The target was the Immunity protein 45 domain-containing protein from Hyphomicrobiales.

Target sequence: MPLLTELEEPQLDRGDILRLSDNYDTGPGTGPVDLLVFDPRDDTCGLGLVVASGYKAGLILQIFPRESIHADGGLSAEWLIANWRDWFIFTYHEGSPPLEKALVLRADNRTLPQEL

Starting nanobody, numbered sequentially along its chain: QVQLQESGGGLVQAGGSLRLSCTTSGFTYHDYIISWFRQAPGEEREFVGAISRIDGITDYADSVKGRFTISRDNAKNTFYLQMNSLKTEDTAVYYCAAGYSNILGLTNEKHYLYWGQGTQVTVSS

A model of the two together, with the target as the first chain:
Amino acid sequence: MPLLTELEEPQLDRGDILRLSDNYDTGPGTGPVDLLVFDPRDDTCGLGLVVASGYKAGLILQIFPRESIHADGGLSAEWLIANWRDWFIFTYHEGSPPLEKALVLRADNRTLPQEL
Amino acid sequence: QVQLQESGGGLVQAGGSLRLSCTTSGFTYHDYIISWFRQAPGEEREFVGAISRIDGITDYADSVKGRFTISRDNAKNTFYLQMNSLKTEDTAVYYCAAGYSNILGLTNEKHYLYWGQGTQVTVSS
């Protein structure tokens, strides 16, 4: 799983997983947490993140503004890195994760197990 | 398209009451949060309170608890800020804002994607 900061294609696409090292109010305990990139199908905004693991799985974490859209239509990795601390300020304290350790799993690299 | 429109602002004497409205439309997901923020001249915008559209759970800034009440009218897609026992310190432009986050803190304006244009509330002594 490549680091978000090292992507050759510097955007996240619908279906990609962003793995953070901590859980940041997504549930009790400690991380990691997986966040699924999703398309809200709304022209007034960009892509969003929904919690994909743990107690709060299925809840929307955030939907990003249009400025977050990469030229190729995904969630810009550069925008996300530059704006992360502004967009992930949790009520209870400084819980913004360091994006230097964030991992990306591309949707293209996920398949069902062959042994069902 | 998501649209928010505030109304009901005006001039009121200290100790008086006023009700603001925020009419909403165009949301993709039904489980959204409506919040009120206010900004006095020369000050940063501050959180007043929020309500979840679906479950009606509310939260308030300490400065307005017990005086302000947020409510909703599902049939009209309208949210209300009832302001009682108004003080001159409550003078500000009041904004309604909306977002989809059910996890992130309610008090941070960056967590709200959509904003109304604001309505002026002036509390005279």

Every structure and outcome here was computed, with nothing measured in a laboratory.

The first variant combined N108D and Y114L in the binder's CDR3 loop, where Asn108 had rested against target Ile89 and Tyr114 had hydrogen-bonded to target Thr44. It was a poorer predicted binder than the start, which remained the working design. No reliable binding geometry emerged. Losing the tyrosine's bond or placing an acid near target Asp86 could have been responsible.

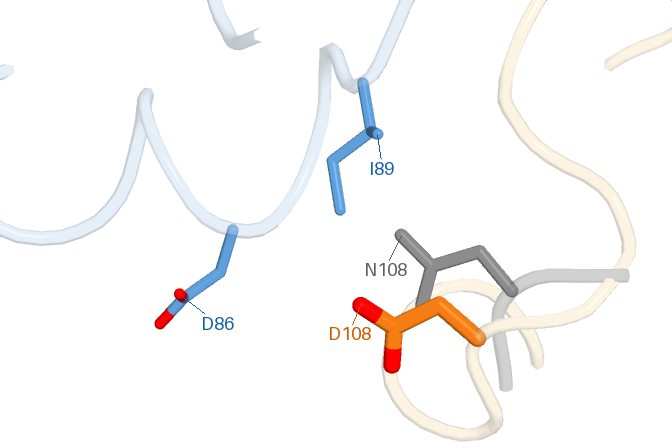
N108D is shown with target Asp86 and Ile89, with the old side chain gray, the new one orange and target residues blue. Each close-up shows one of several predicted models, with close polar atoms joined by dashes; the text follows the consensus of the predictions, so the two can differ.

Next came S52K in CDR2 with N102L in CDR3. Ser52 had made no consistent contact, and Asn102 had only grazed target Ile60. The pair was predicted to stabilize the complex greatly and became the working design. Leu102 lay against target Leu61, and their backbones hydrogen-bonded. The binder shifted, its Asp31 reaching target Ile60 and its Tyr100 backbone bonding to target Gln62, while its Thr28 let go of target Asp42. The new backbone bonding may have outweighed the drawback of Lys52 sitting near the like-charged target Lys56, but neither edit could be credited alone.

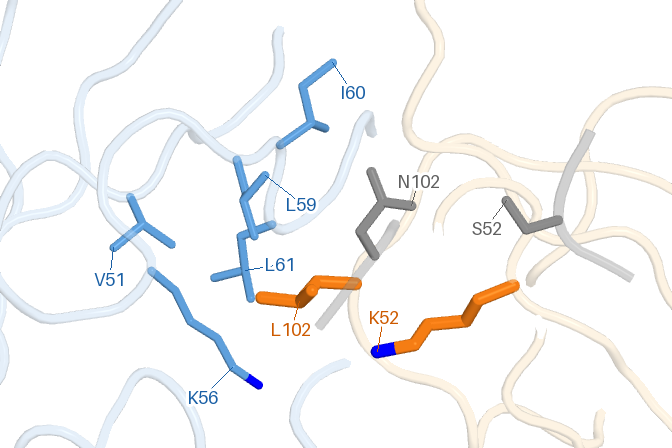
N102L and S52K are shown with target Val51, Lys56, Leu59, Ile60 and Leu61.

L102W then replaced the leucine that lay against target Leu61. The calculation strongly disfavored it. Trp102 only brushed target Ile60, the binder moved, and its Asp31 lost hold of Ile60. The bulky indole probably could not fit where the backbones came together.

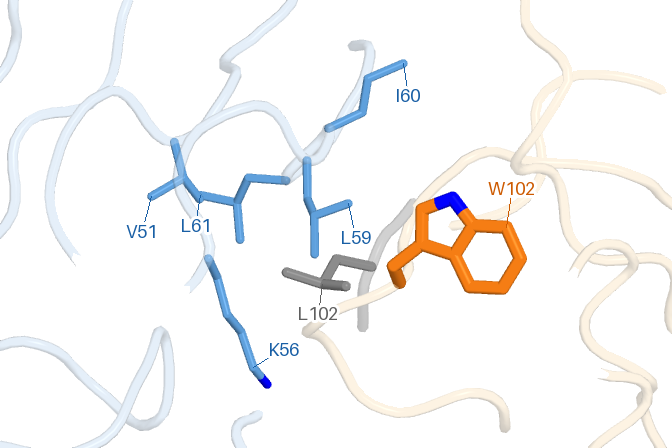
L102W is shown with target Val51, Lys56, Leu59, Ile60 and Leu61.

I103N changed a CDR3 isoleucine that had nestled against target Leu61, Phe88 and Phe90. Predicted binding was essentially unchanged, and the edit was not kept. Asn103 still touched Phe90 and hydrogen-bonded to the backbone of target Trp87, so a polar bond may have made up for lost hydrophobic contact.

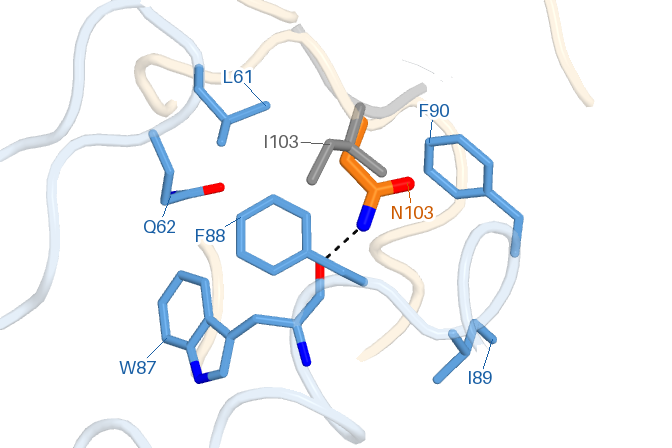
I103N is shown with target Leu61, Gln62, Trp87, Phe88, Ile89 and Phe90.

Y100Q altered CDR3's Tyr100, which had leaned on target Ile63 and used its backbone to bond to target Gln62 and Ile63. This variant was a far poorer predicted binder. It could not be placed on the target with confidence, but a flexible, polar glutamine was plausibly a bad partner for the hydrophobic Ile63.

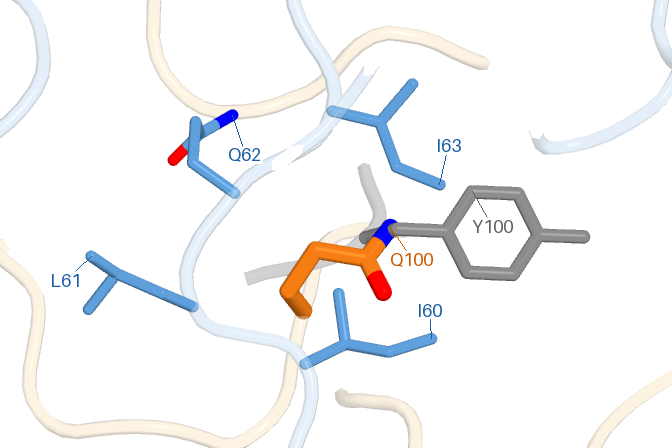
Y100Q is shown with target Ile60, Leu61, Gln62 and Ile63.

Y100V exchanged the same tyrosine, beside target Ile63, for valine. The calculation was indifferent, and tyrosine stayed. Val100 kept the backbone bond to Ile63 and touched both it and target Ile60, although binder Asp31 and Tyr114 lost hydrogen bonds. Set beside glutamine, this suggested that the position needed a hydrophobic side chain suited to a strand, with the aromatic ring optional.

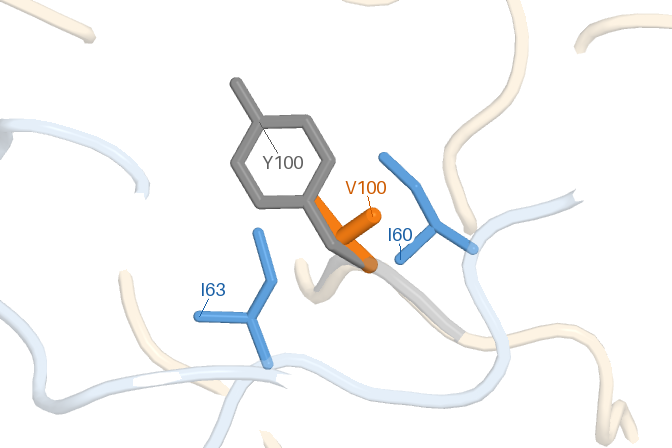
Y100V is shown with target Ile60 and Ile63.

N108K changed a CDR3 asparagine that had no lasting target contact in the working design. The edit was predicted to boost binding and was carried forward. Lys108 formed a salt bridge with target Asp86, and binder Ile54 gained contact with target Leu59. The longer, positive side chain likely helped by reaching an acid that asparagine had left unused.

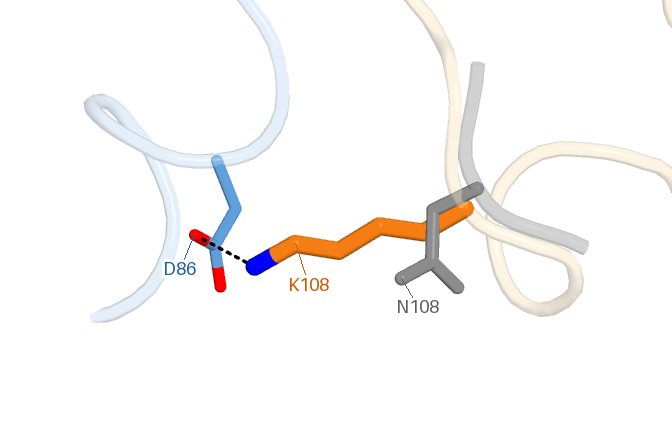
N108K is shown with target Asp86.

In CDR1, Y29I replaced a tyrosine that had touched target Pro40, Ile60 and Ile63 and hydrogen-bonded to the Pro40 backbone. The change was predicted to destabilize the complex. Ile29 retained only the packing against Pro40, and binder Asp31 came away from Ile60. Isoleucine apparently lacked the reach to span this patch, and it had no hydroxyl to offer.

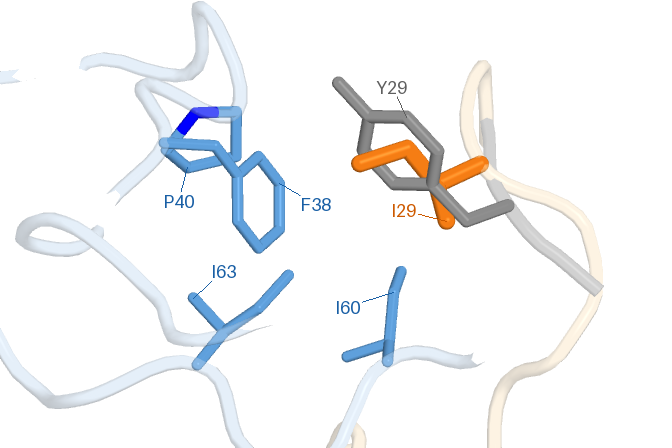
Y29I is shown with target Phe38, Pro40, Ile60 and Ile63.

I54L in CDR2 was paired with L113R in CDR3, where the old residues had rested on target Leu59 and Pro65, respectively. The calculation disfavored the combination. Leu54 scarcely reached Leu59, while Arg113 moved onto target Thr44 and bonded to its backbone, and binder Tyr114 lost its own bond to Thr44. Either looser hydrophobic packing or competition for that threonine could have explained the result.

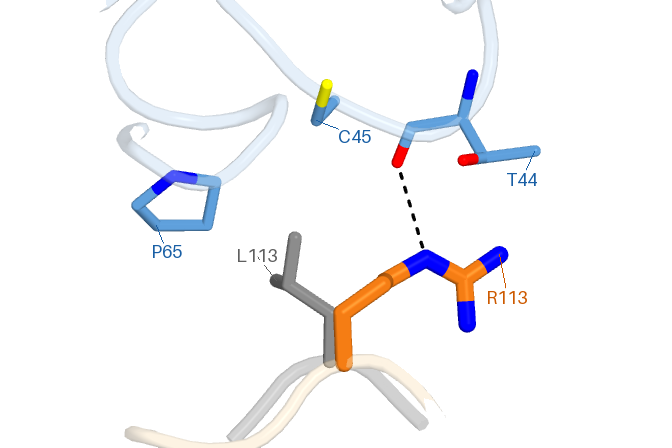
L113R is shown with target Thr44, Cys45 and Pro65.

H111A trimmed a CDR3 histidine that had bonded to the backbone of target Asp86 and lain against target Trp87. It was predicted to diminish binding. Ala111 still touched Trp87, but its methyl group could not hydrogen-bond, and binder Asp31 also lost target Ile60. The histidine's polar link therefore seemed useful.

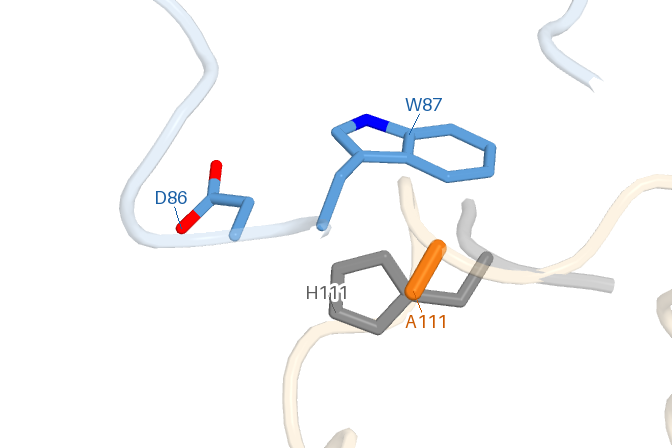
H111A is shown with target Asp86 and Trp87.

L102N and I103H edited adjacent CDR3 positions. Leu102 had by then been touching target Lys56, Leu59 and Leu61, and Ile103 target Leu61, Phe88 and Phe90. The variant was a better predicted binder and became the working design. Asn102 preserved the backbone pairing with Leu61 and added a bond to the target Ile60 backbone. His103 lay against Leu61 and Phe88 while bonding to target Gln62. The added polar bonds probably helped, though the edits' shares were unresolved. Asparagine's return also showed that leucine was not needed to maintain the backbone pairing.

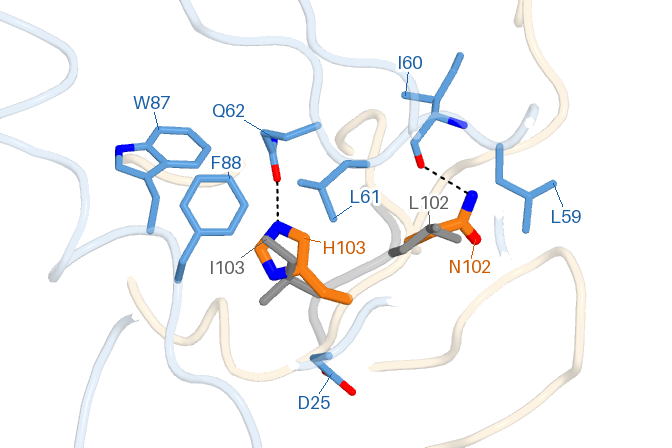
I103H and L102N are shown with target Asp25, Leu59, Ile60, Leu61, Gln62, Trp87 and Phe88.

L104K and Y114K put lysines into CDR3, where Leu104 had only skimmed target Ile89 and Tyr114 had touched and hydrogen-bonded to target Thr44. Together they were predicted to destabilize the complex severely. No dependable arrangement was obtained, so contacts could not explain the loss or assign it to either edit.

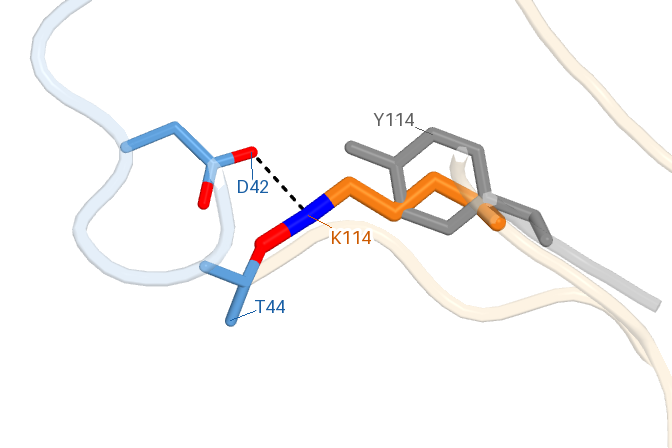
Y114K is shown with target Asp42 and Thr44.

H103M came with L106T, also in CDR3. His103 had engaged target Leu61, Gln62 and Phe88, and Leu106 had sat against target Trp87. The result was a much poorer predicted binder. Met103 kept the histidine's neighbors without its hydrogen bond, and Thr106 made only glancing contact with target Gln62, Trp87 and Phe90. Either change might have contributed.

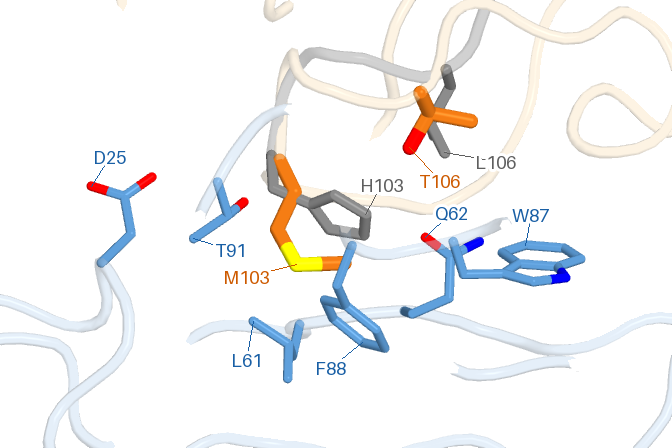
H103M and L106T are shown with target Asp25, Leu61, Gln62, Trp87, Phe88 and Thr91.

D31N in CDR1 accompanied L113P in CDR3. Asp31 had touched target Ile60 and bonded to its backbone, while Leu113 had contacted target Cys45 and Pro65. The pair was heavily disfavored by the calculation. Asn31 reproduced the aspartate's contacts, whereas Pro113 kept only Cys45. Proline's shorter reach and constrained backbone made it a plausible cause, although removing the charge at position 31 could also have mattered.

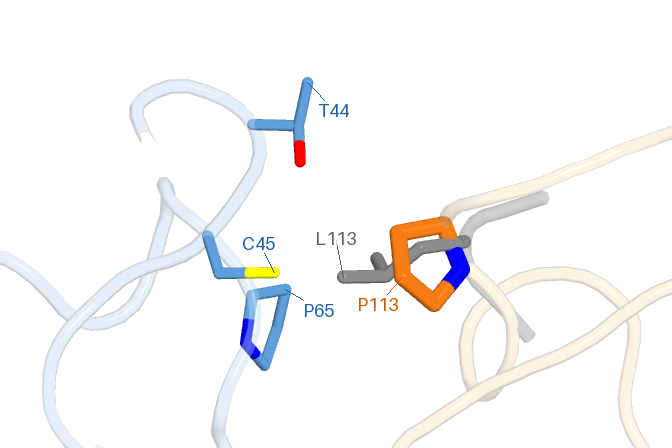
L113P is shown with target Thr44, Cys45 and Pro65.

L106T was then made alone, replacing the leucine beside target Trp87. It was predicted to diminish binding sharply, so this edit could have accounted for the earlier result with H103M. Thr106 still touched Trp87, and the contacts did not explain so large a loss. A smaller, more polar side chain perhaps covered the indole less well.

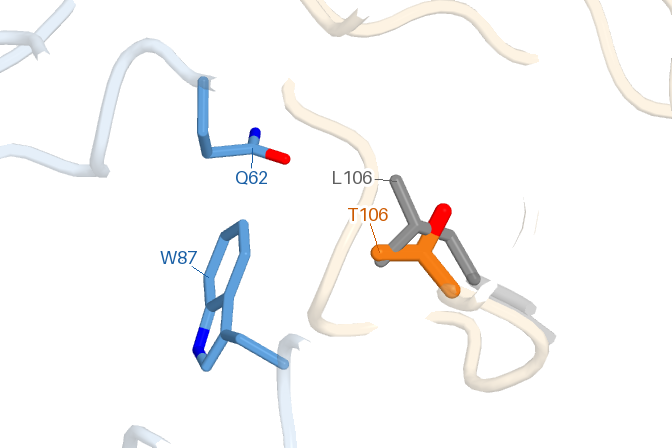
L106T is shown with target Gln62 and Trp87.

L106F swapped that same leucine on target Trp87 for an aromatic residue. This too was a far poorer predicted binder. Phe106 reached target Gln62, Trp87 and Ile89, and binder Lys110 gained contact with target Asp86. However, binder Lys108 lost its salt bridge to Asp86, and binder Leu113 left target Cys45. The larger ring may have gained its contacts by displacing other parts of the loop.

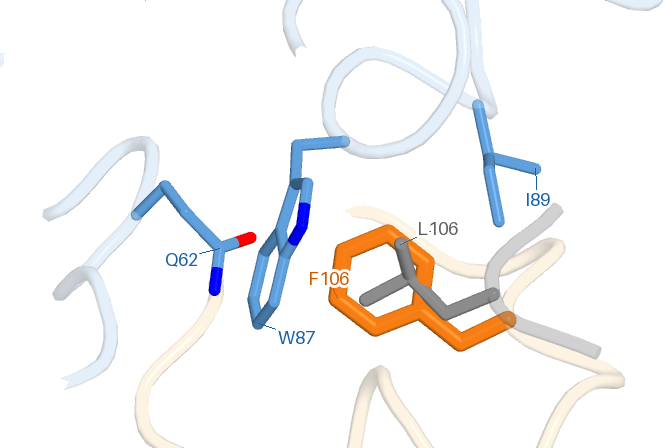
L106F is shown with target Gln62, Trp87 and Ile89.

The best design overall was the one produced by L102N with I103H. It differed from the start by S52K, I103H and N108K, and it was a far better predicted binder with a confidently modelled interface.

Final sequence: QVQLQESGGGLVQAGGSLRLSCTTSGFTYHDYIISWFRQAPGEEREFVGAIKRIDGITDYADSVKGRFTISRDNAKNTFYLQMNSLKTEDTAVYYCAAGYSNHLGLTKEKHYLYWGQGTQVTVSS

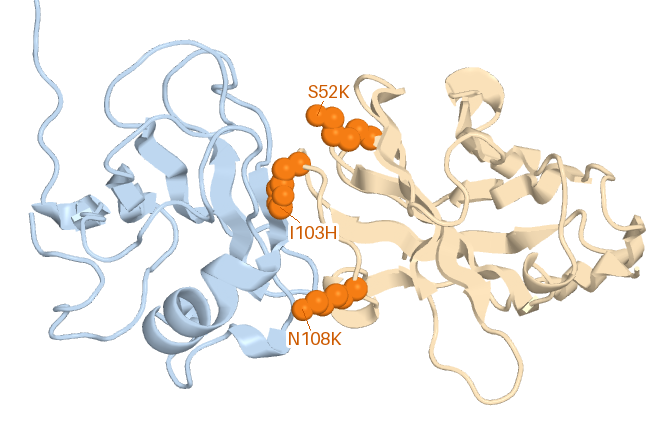
The whole final complex is shown with the target pale blue, the binder pale orange and the side chains that differ from the start as orange spheres.

Against this target, the predictions favored a CDR3 that ran along the stretch from target Ile60 to Ile63, hydrogen-bonding to its backbone through binder positions 100 to 102. Position 100 accepted tyrosine or valine, and 102 accepted asparagine or leucine. At 103, histidine combined packing with a bond to target Gln62. From CDR1, Tyr29 spanned target Pro40, Ile60 and Ile63, with binder Asp31 also holding Ile60. Binder Lys52 arrived with the favored shift in position, though its own contacts did not explain a benefit.

Around target Asp86 and Trp87, the favored binder offered positive charge at 108, supported by Lys110, along with a hydrogen-bonding histidine at 111 and leucine at 106. Binder Leu113 and Tyr114 covered target Cys45, Pro65 and Thr44, and every variant replacing either was disfavored, though always alongside another edit. The clearest things to avoid in these predictions were glutamine at 100, tryptophan at 102, shortened side chains at 29 and 111, and either a small polar or a large aromatic residue at 106.